Interviewer: What is the target?

Designer: It is a bacterial protein containing an antitoxin SocA-like Panacea domain, and the sequence may cover just one domain of it.

Interviewer: The target sequence is: MTENNKINVQLTKKQYGNLLKLVYLGNWMVNAIRTDDKFKEFNFLESYIFSYAQEAGLEKYVDDEPVGDMKYFPTAEFEELVDHFKEEYDEDVFWEELADRLGERDFLRKYGEDKIKKMGKDERFYKRYEFIDKYGDELYEHGLDRIEIKGKGE

The starting minibinder, 71 residues long, is: MRKMTERELFLQLSKFSESEIYDVLRAFQGLSEDNADELASYLKKYAYVFNPDSEEHFEEFLDILYDYMAR

The predicted pose of the binder on its target:
Amino acid sequence: MTENNKINVQLTKKQYGNLLKLVYLGNWMVNAIRTDDKFKEFNFLESYIFSYAQEAGLEKYVDDEPVGDMKYFPTAEFEELVDHFKEEYDEDVFWEELADRLGERDFLRKYGEDKIKKMGKDERFYKRYEFIDKYGDELYEHGLDRIEIKGKGE
Amino acid sequence: MRKMTERELFLQLSKFSESEIYDVLRAFQGLSEDNADELASYLKKYAYVFNPDSEEHFEEFLDILYDYMAR
């Protein structure tokens, strides 16, 4: 009965090390941006998975001194292994989202809500994408170099 | 260069790596390299349990910070 609620997964030490990275990155993506609404069950799962690090010969990647109701924490040495994944993701999302939002803004400005509501799905997609592509090309070539904030106090 | 305030650092603990927390702490007056390194480790662990909206947790954060600054 209680055993039916558990799943057994066998991992090599190498696979376990990669599991630590995935669990850390997944939990960071979910919880790092949250304040009073953290998914505590993900924090506890990360701690649980890290509790095996010493047994796996990975003791420099876990800090076992408790804080509050948590016991096992990734160390700075562990963060150094994975921080580049966060940076690579952040870089990609920043440029993609910036082009998308600038393009969407200009698409809305050009046609207005009423015309856009009347467009078919394919027309809306291609016309919207023309603006996004323009900003994608600009950002690829010039980064932020030609972007300025208009207004008082220039 | 504007330094982060204590409140601003407290609010960012979940997002910052331990190294980034260390860098911010080194800009605060009264923290040695060794104390900032130890404190950054503690604060990164506390980021899992602190509620950024809790004044009680902010006061606890300040107590820890000022204790390290007095060492």

What is the site like?

Designer: It spans helices and loops, including target residues Asn31 to Lys38, Asn43 and Glu46, and a stretch from Asp63 to Asp83 that mixes acidic and nonpolar side chains. All structures and shifts in binding here are computed, and none is confirmed by measurement.

Interviewer: Each step changes the binder and is compared with the reference, the best design so far. How does Ser17Lys fare?

Designer: It ranks worse than the start. Ser17 sits in a binder loop, just grazing target Glu79 and Asp83. Lysine might seem suited to those acids, but the variant cannot be placed reliably, so contacts offer no explanation.

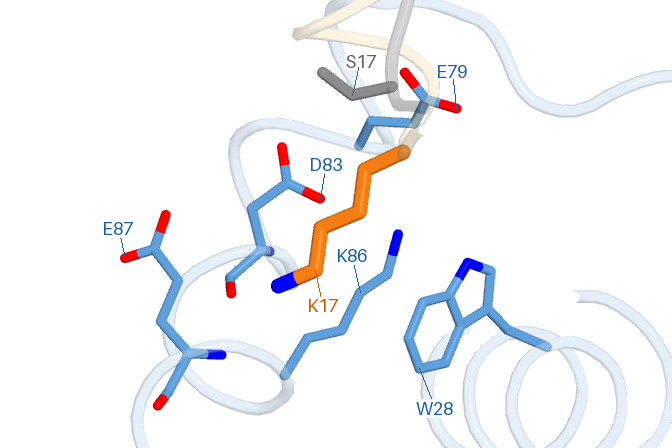
Ser17Lys is overlaid on the earlier pose near target Glu79 and Asp83, with the old side chain gray, the new one orange and target residues blue. Each close-up shows one of several predicted models, with close polar atoms joined by dashes; the text goes by what most predictions agree on, which may be fewer bonds.

Interviewer: What about Glu18Ile, in the second helix?

Designer: That is a predicted gain, and it becomes the reference. Glutamate rests on target Ala76, with its charge close to Glu79. Isoleucine keeps the backbone hydrogen bond to Glu79 and lies against Thr75, Ala76 and Glu79. It probably both relieves repulsion and improves packing.

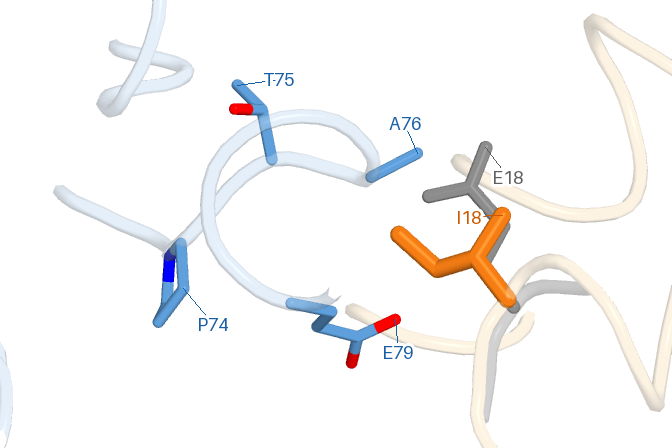
Glu18Ile is shown with target Thr75, Ala76 and Glu79.

Interviewer: And Tyr46Leu, in the third helix?

Designer: It is predicted to be beneficial and is carried forward. Both side chains contact target Val67. The smaller, aliphatic leucine may fit that valine better, though the contacts show no clear difference.

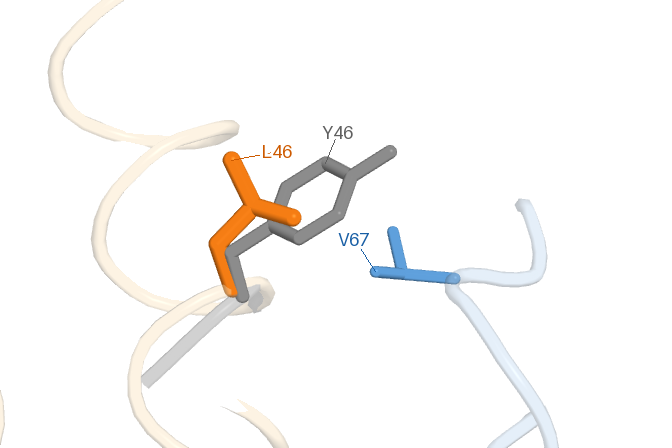
Tyr46Leu is shown beside target Val67.

Interviewer: What does Pro52Leu do in the loop after that helix?

Designer: It ranks far worse and is set aside. Proline's packing against target Thr35 gives way to a hydrogen bond between the backbones. Binder Val49 gains contact with target Met70, but binder Lys15 and Asp53 lose their packing on target Ala32 and Thr35, respectively. Removing a rigid proline may unsettle this version of the loop.

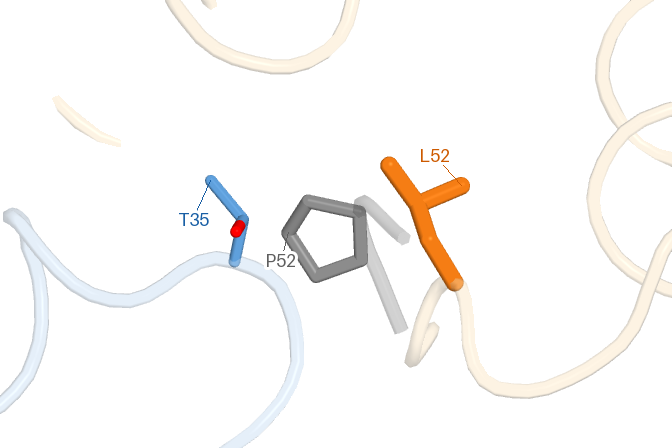
Pro52Leu is shown by target Thr35, with the old binder overlaid on the new pose.

Interviewer: How about Val49Met, in the third helix?

Designer: It is predicted to be neutral, so valine stays. Valine only skims target Val67, Asp69 and Met70, while methionine settles against Val67. Binder Asn51 also gains contact with target Thr35, but binder Ser14 loses its hydrogen bond to target Lys38, so the effects may cancel.

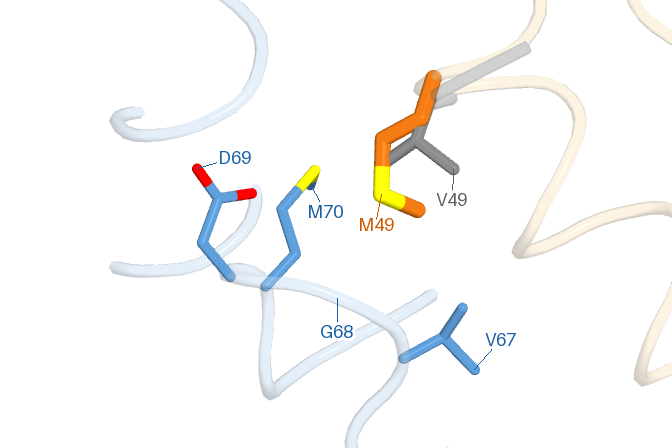
Val49Met is shown with target Val67, Asp69 and Met70.

Interviewer: And Phe50Gln, in the loop?

Designer: The ranking hardly moves, and phenylalanine stays. Either residue only brushes target Lys38, so there seems little to lose. Binder Val49 picks up contact with target Met70, without evident benefit.

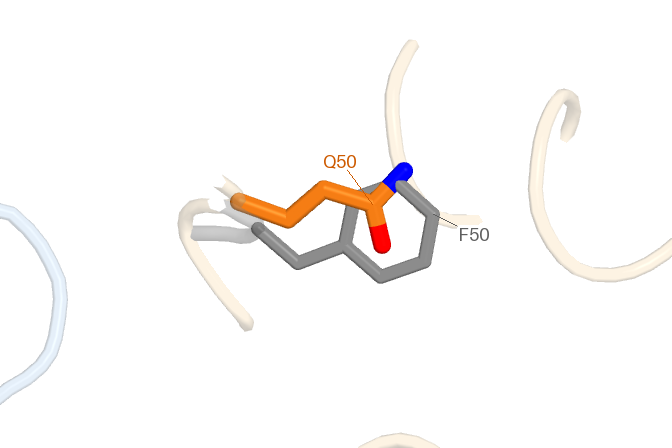
Phe50Gln is shown with no target residue close enough to draw.

Interviewer: What happens with Ile18Glu, which restores the starting residue?

Designer: There is a large predicted loss, so isoleucine remains. The backbone hydrogen bond to target Glu79 survives, but packing shrinks to Ala76 alone and two acids are neighbors again. That supports the earlier reading of this position.

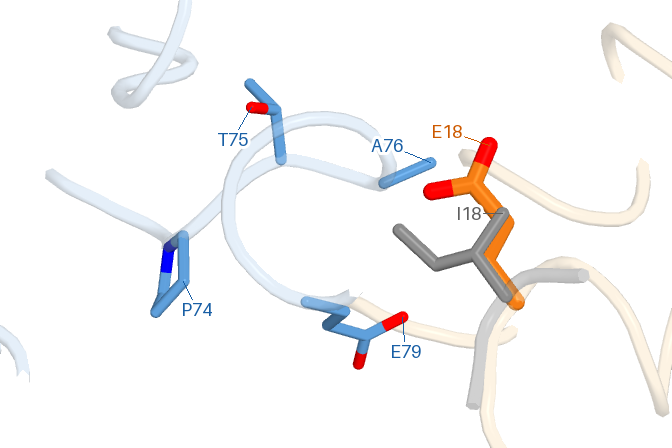
Ile18Glu is shown with target Thr75, Ala76 and Glu79.

Interviewer: Suppose Ser14Met, in the first helix, comes together with Ser17Asn?

Designer: The pair ranks far worse. Ser14 contacts target Ala32 and hydrogen-bonds to Lys38, whereas methionine scarcely reaches Lys38. Asn17 gains a hydrogen bond to target Asp83, and binder Val49 meets target Met70. However, binder Lys15 loses target Ala32 and Ile33, and binder Asp53 loses its hydrogen bond to target Thr35. Neither change can be blamed alone.

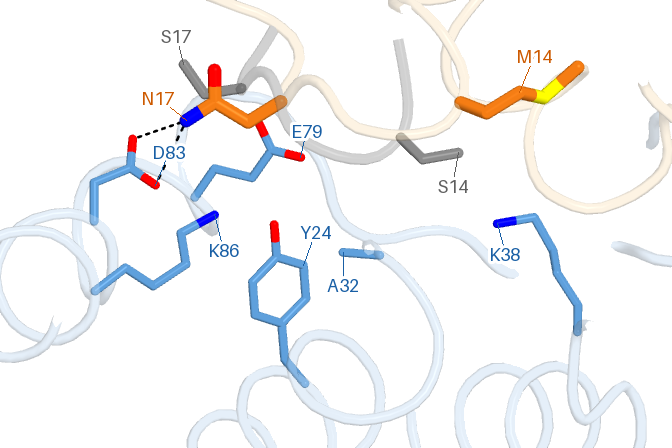
Ser14Met and Ser17Asn are shown with target Ala32, Lys38, Glu79 and Asp83.

Interviewer: What about Ala47Val, in the third helix?

Designer: It is predicted to be deleterious. Both residues make only marginal contact with target Lys38. Elsewhere, binder Ser14 trades its hydrogen bond with Lys38 for one to the backbone of target Ala32, and binder Lys15 loses contact with that alanine. The added bulk may shift how the first helix sits.

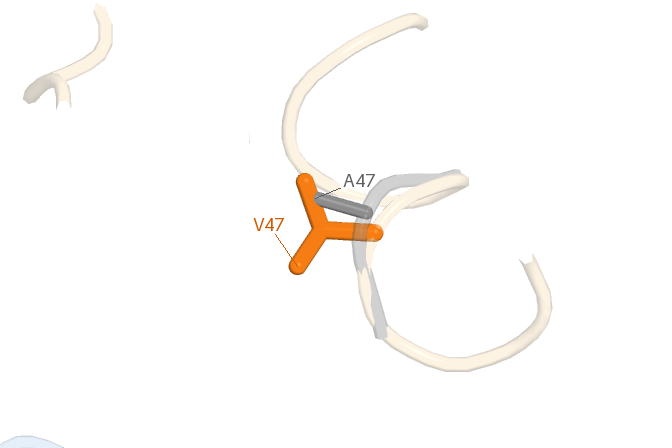
Ala47Val is shown with no target residue near enough to include.

Interviewer: And Ser14Asn?

Designer: This step is predicted to be neutral, and serine stays. Asparagine preserves the contact with target Ala32 and the hydrogen bond to Lys38, adding one to the backbone of Arg34. The backbones of binder Ala47 and Phe50 also bond to target Lys38. Extra hydrogen bonds need not improve the ranking.

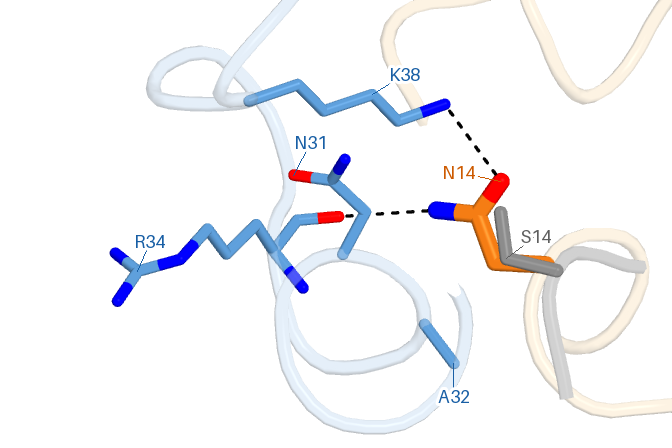
Ser14Asn is shown with target Ala32, Arg34 and Lys38.

Interviewer: How do Ile18Thr and Tyr48Asp fare together?

Designer: They rank worse. Tyr48, in the third helix, lies against target Asn43, Glu46, Met70 and Phe73 and hydrogen-bonds to Glu46. Aspartate gives all that up and puts a negative charge near Glu46. Thr18 adds a hydrogen bond to target Glu79 but packs only against Ala76. Either change could contribute to the loss.

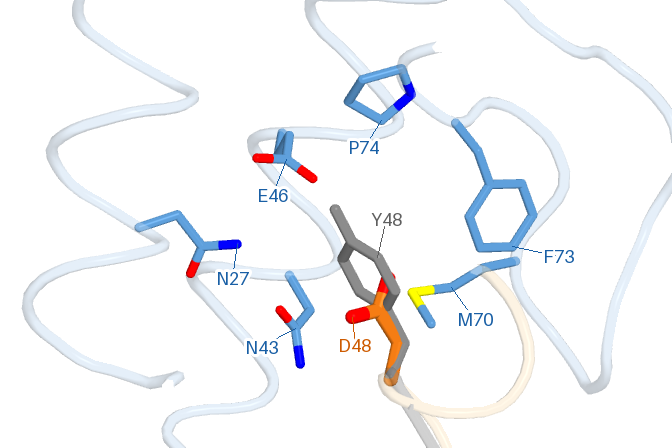
Tyr48Asp is shown with target Asn43, Glu46, Met70 and Phe73.

Interviewer: What does Lys45Ile do, also in the third helix?

Designer: It is predicted to be strongly deleterious. Isoleucine still touches target Asp63, Val67 and Phe73, but cannot make lysine's salt bridge to Asp63 or its hydrogen bond to the Glu65 backbone. Target Val67 also loses binder Tyr42 while gaining binder Val49. Packing apparently cannot replace the charged tip.

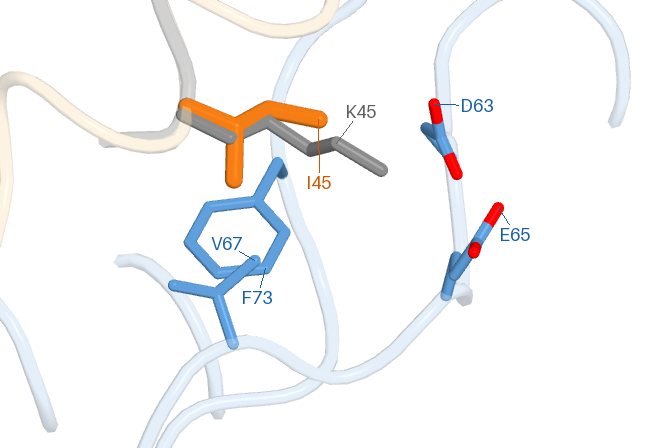
Lys45Ile is shown with target Asp63, Glu65, Val67 and Phe73.

Interviewer: And Asp53Glu, in the loop?

Designer: It ranks about level with the reference and is not kept. Both acids touch and hydrogen-bond to target Thr35. The longer one brings its charge near target Asp36, with no apparent net cost.

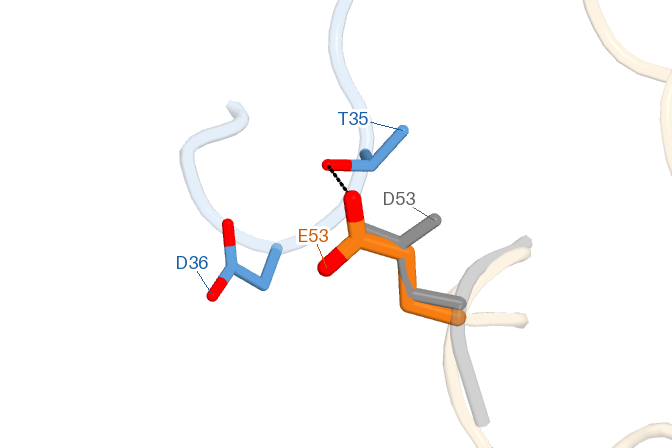
Asp53Glu is shown with target Thr35 and Asp36.

Interviewer: What about Ser17Asp?

Designer: That brings a large predicted loss. Serine sits at the fringe of target Glu79 and Asp83, which might repel another acid. But the variant's placement is too uncertain to tell, and repulsion by those acids would not explain why lysine also ranks worse.

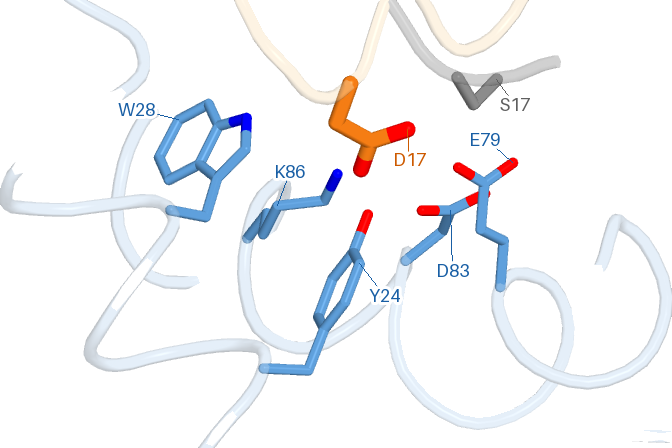
Ser17Asp is overlaid on the earlier pose near target Glu79, Asp83 and Lys86.

Interviewer: How does Lys45Ser compare with the reference?

Designer: It ranks worse. Serine retains contact with target Val67 and Phe73 but loses Asp63 and the bond to the Glu65 backbone, while binder Val49 gains target Met70. As with isoleucine, the missing polar interactions are the likely cause, though the contacts do not clearly explain why serine costs less.

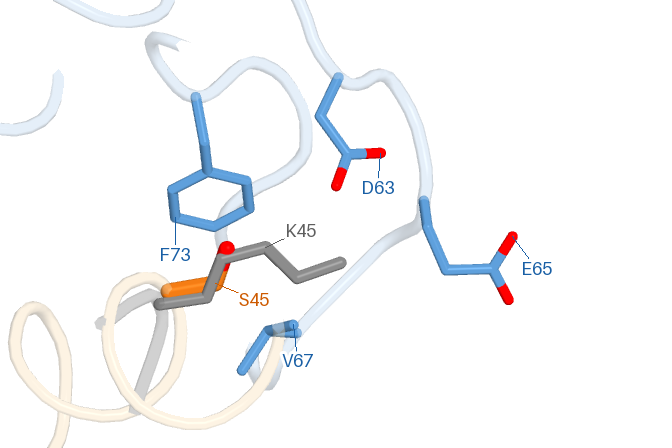
Lys45Ser is shown with target Asp63, Glu65, Val67 and Phe73.

Interviewer: What if Phe50Trp is paired with Pro52Leu?

Designer: The pair ranks better and becomes the reference. Leu52 now packs against target Thr35, as proline does, and also makes the hydrogen bond between backbones. Trp50 grazes target Thr35 as well as Lys38. As with Pro52Leu alone, binder Val49 gains target Met70 and binder Asp53 loses its packing on Thr35. Since leucine alone ranks far worse, tryptophan seems to help it settle, perhaps by reshaping the loop. What Phe50Trp does by itself is unknown.

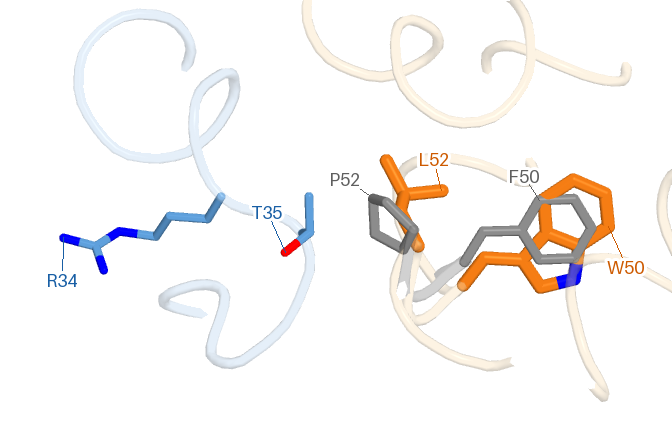
Phe50Trp and Pro52Leu are shown with target Arg34 and Thr35.

Interviewer: And Ser14Ile?

Designer: It is a predicted loss, so serine stays. Isoleucine rests against target Ala32 and Lys38, but its side chain cannot make serine's hydrogen bond to that lysine. A new bond from the backbone of binder Trp50 to Lys38 apparently does not compensate.

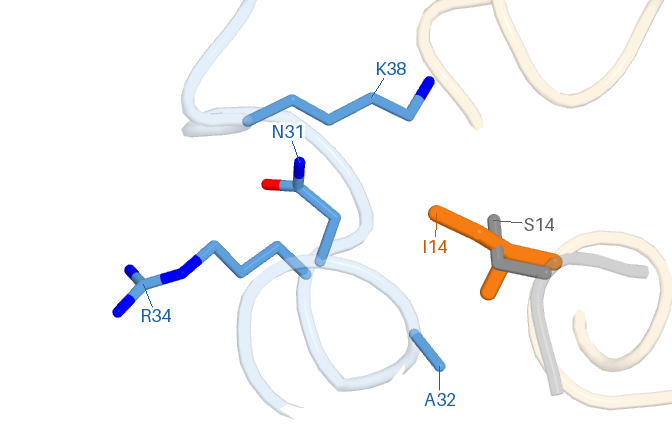
Ser14Ile is shown with target Ala32, Arg34 and Lys38.

Interviewer: Which design is best overall?

Designer: The one carrying Glu18Ile, Tyr46Leu, Phe50Trp and Pro52Leu. It ranks far better than the start, and its interface is predicted with confidence. Its sequence is: MRKMTERELFLQLSKFSISEIYDVLRAFQGLSEDNADELASYLKKLAYVWNLDSEEHFEEFLDILYDYMAR

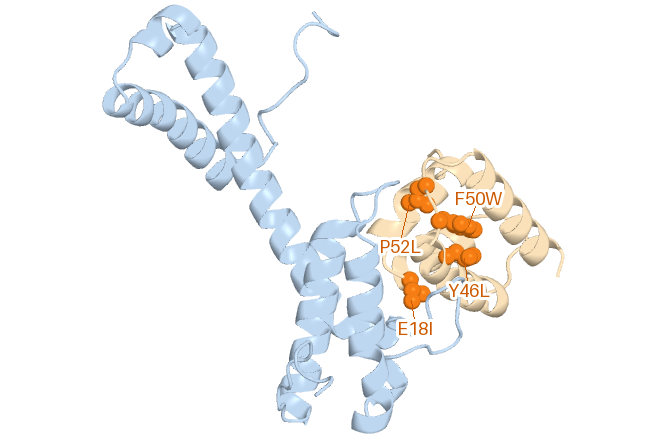
The whole final complex is shown with the target pale blue, the binder pale orange and side chains that differ from the start as orange spheres.

Interviewer: So what does this target want from a binder?

Designer: The predictions favor a third helix with lysine at position 45, reaching target Asp63 and the Glu65 backbone, and leucine at 46 against target Val67. Binder Tyr48 appears to supply broad aromatic packing and a hydrogen bond to target Glu46, although no step changes it alone. Position 18 does best with nonpolar isoleucine against target Thr75, Ala76 and Glu79. Position 14 suits a small polar residue, serine or asparagine, that can hydrogen-bond to target Lys38. Beside target Thr35, binder Leu52 is favored only in company with Trp50.

They argue against an acid at binder position 18 and probably at 48, where each would face a target glutamate. They also disfavor a charge of either sign at 17, a bulky nonpolar residue at 14, valine in place of alanine at 47, and giving up the positive charge at 45.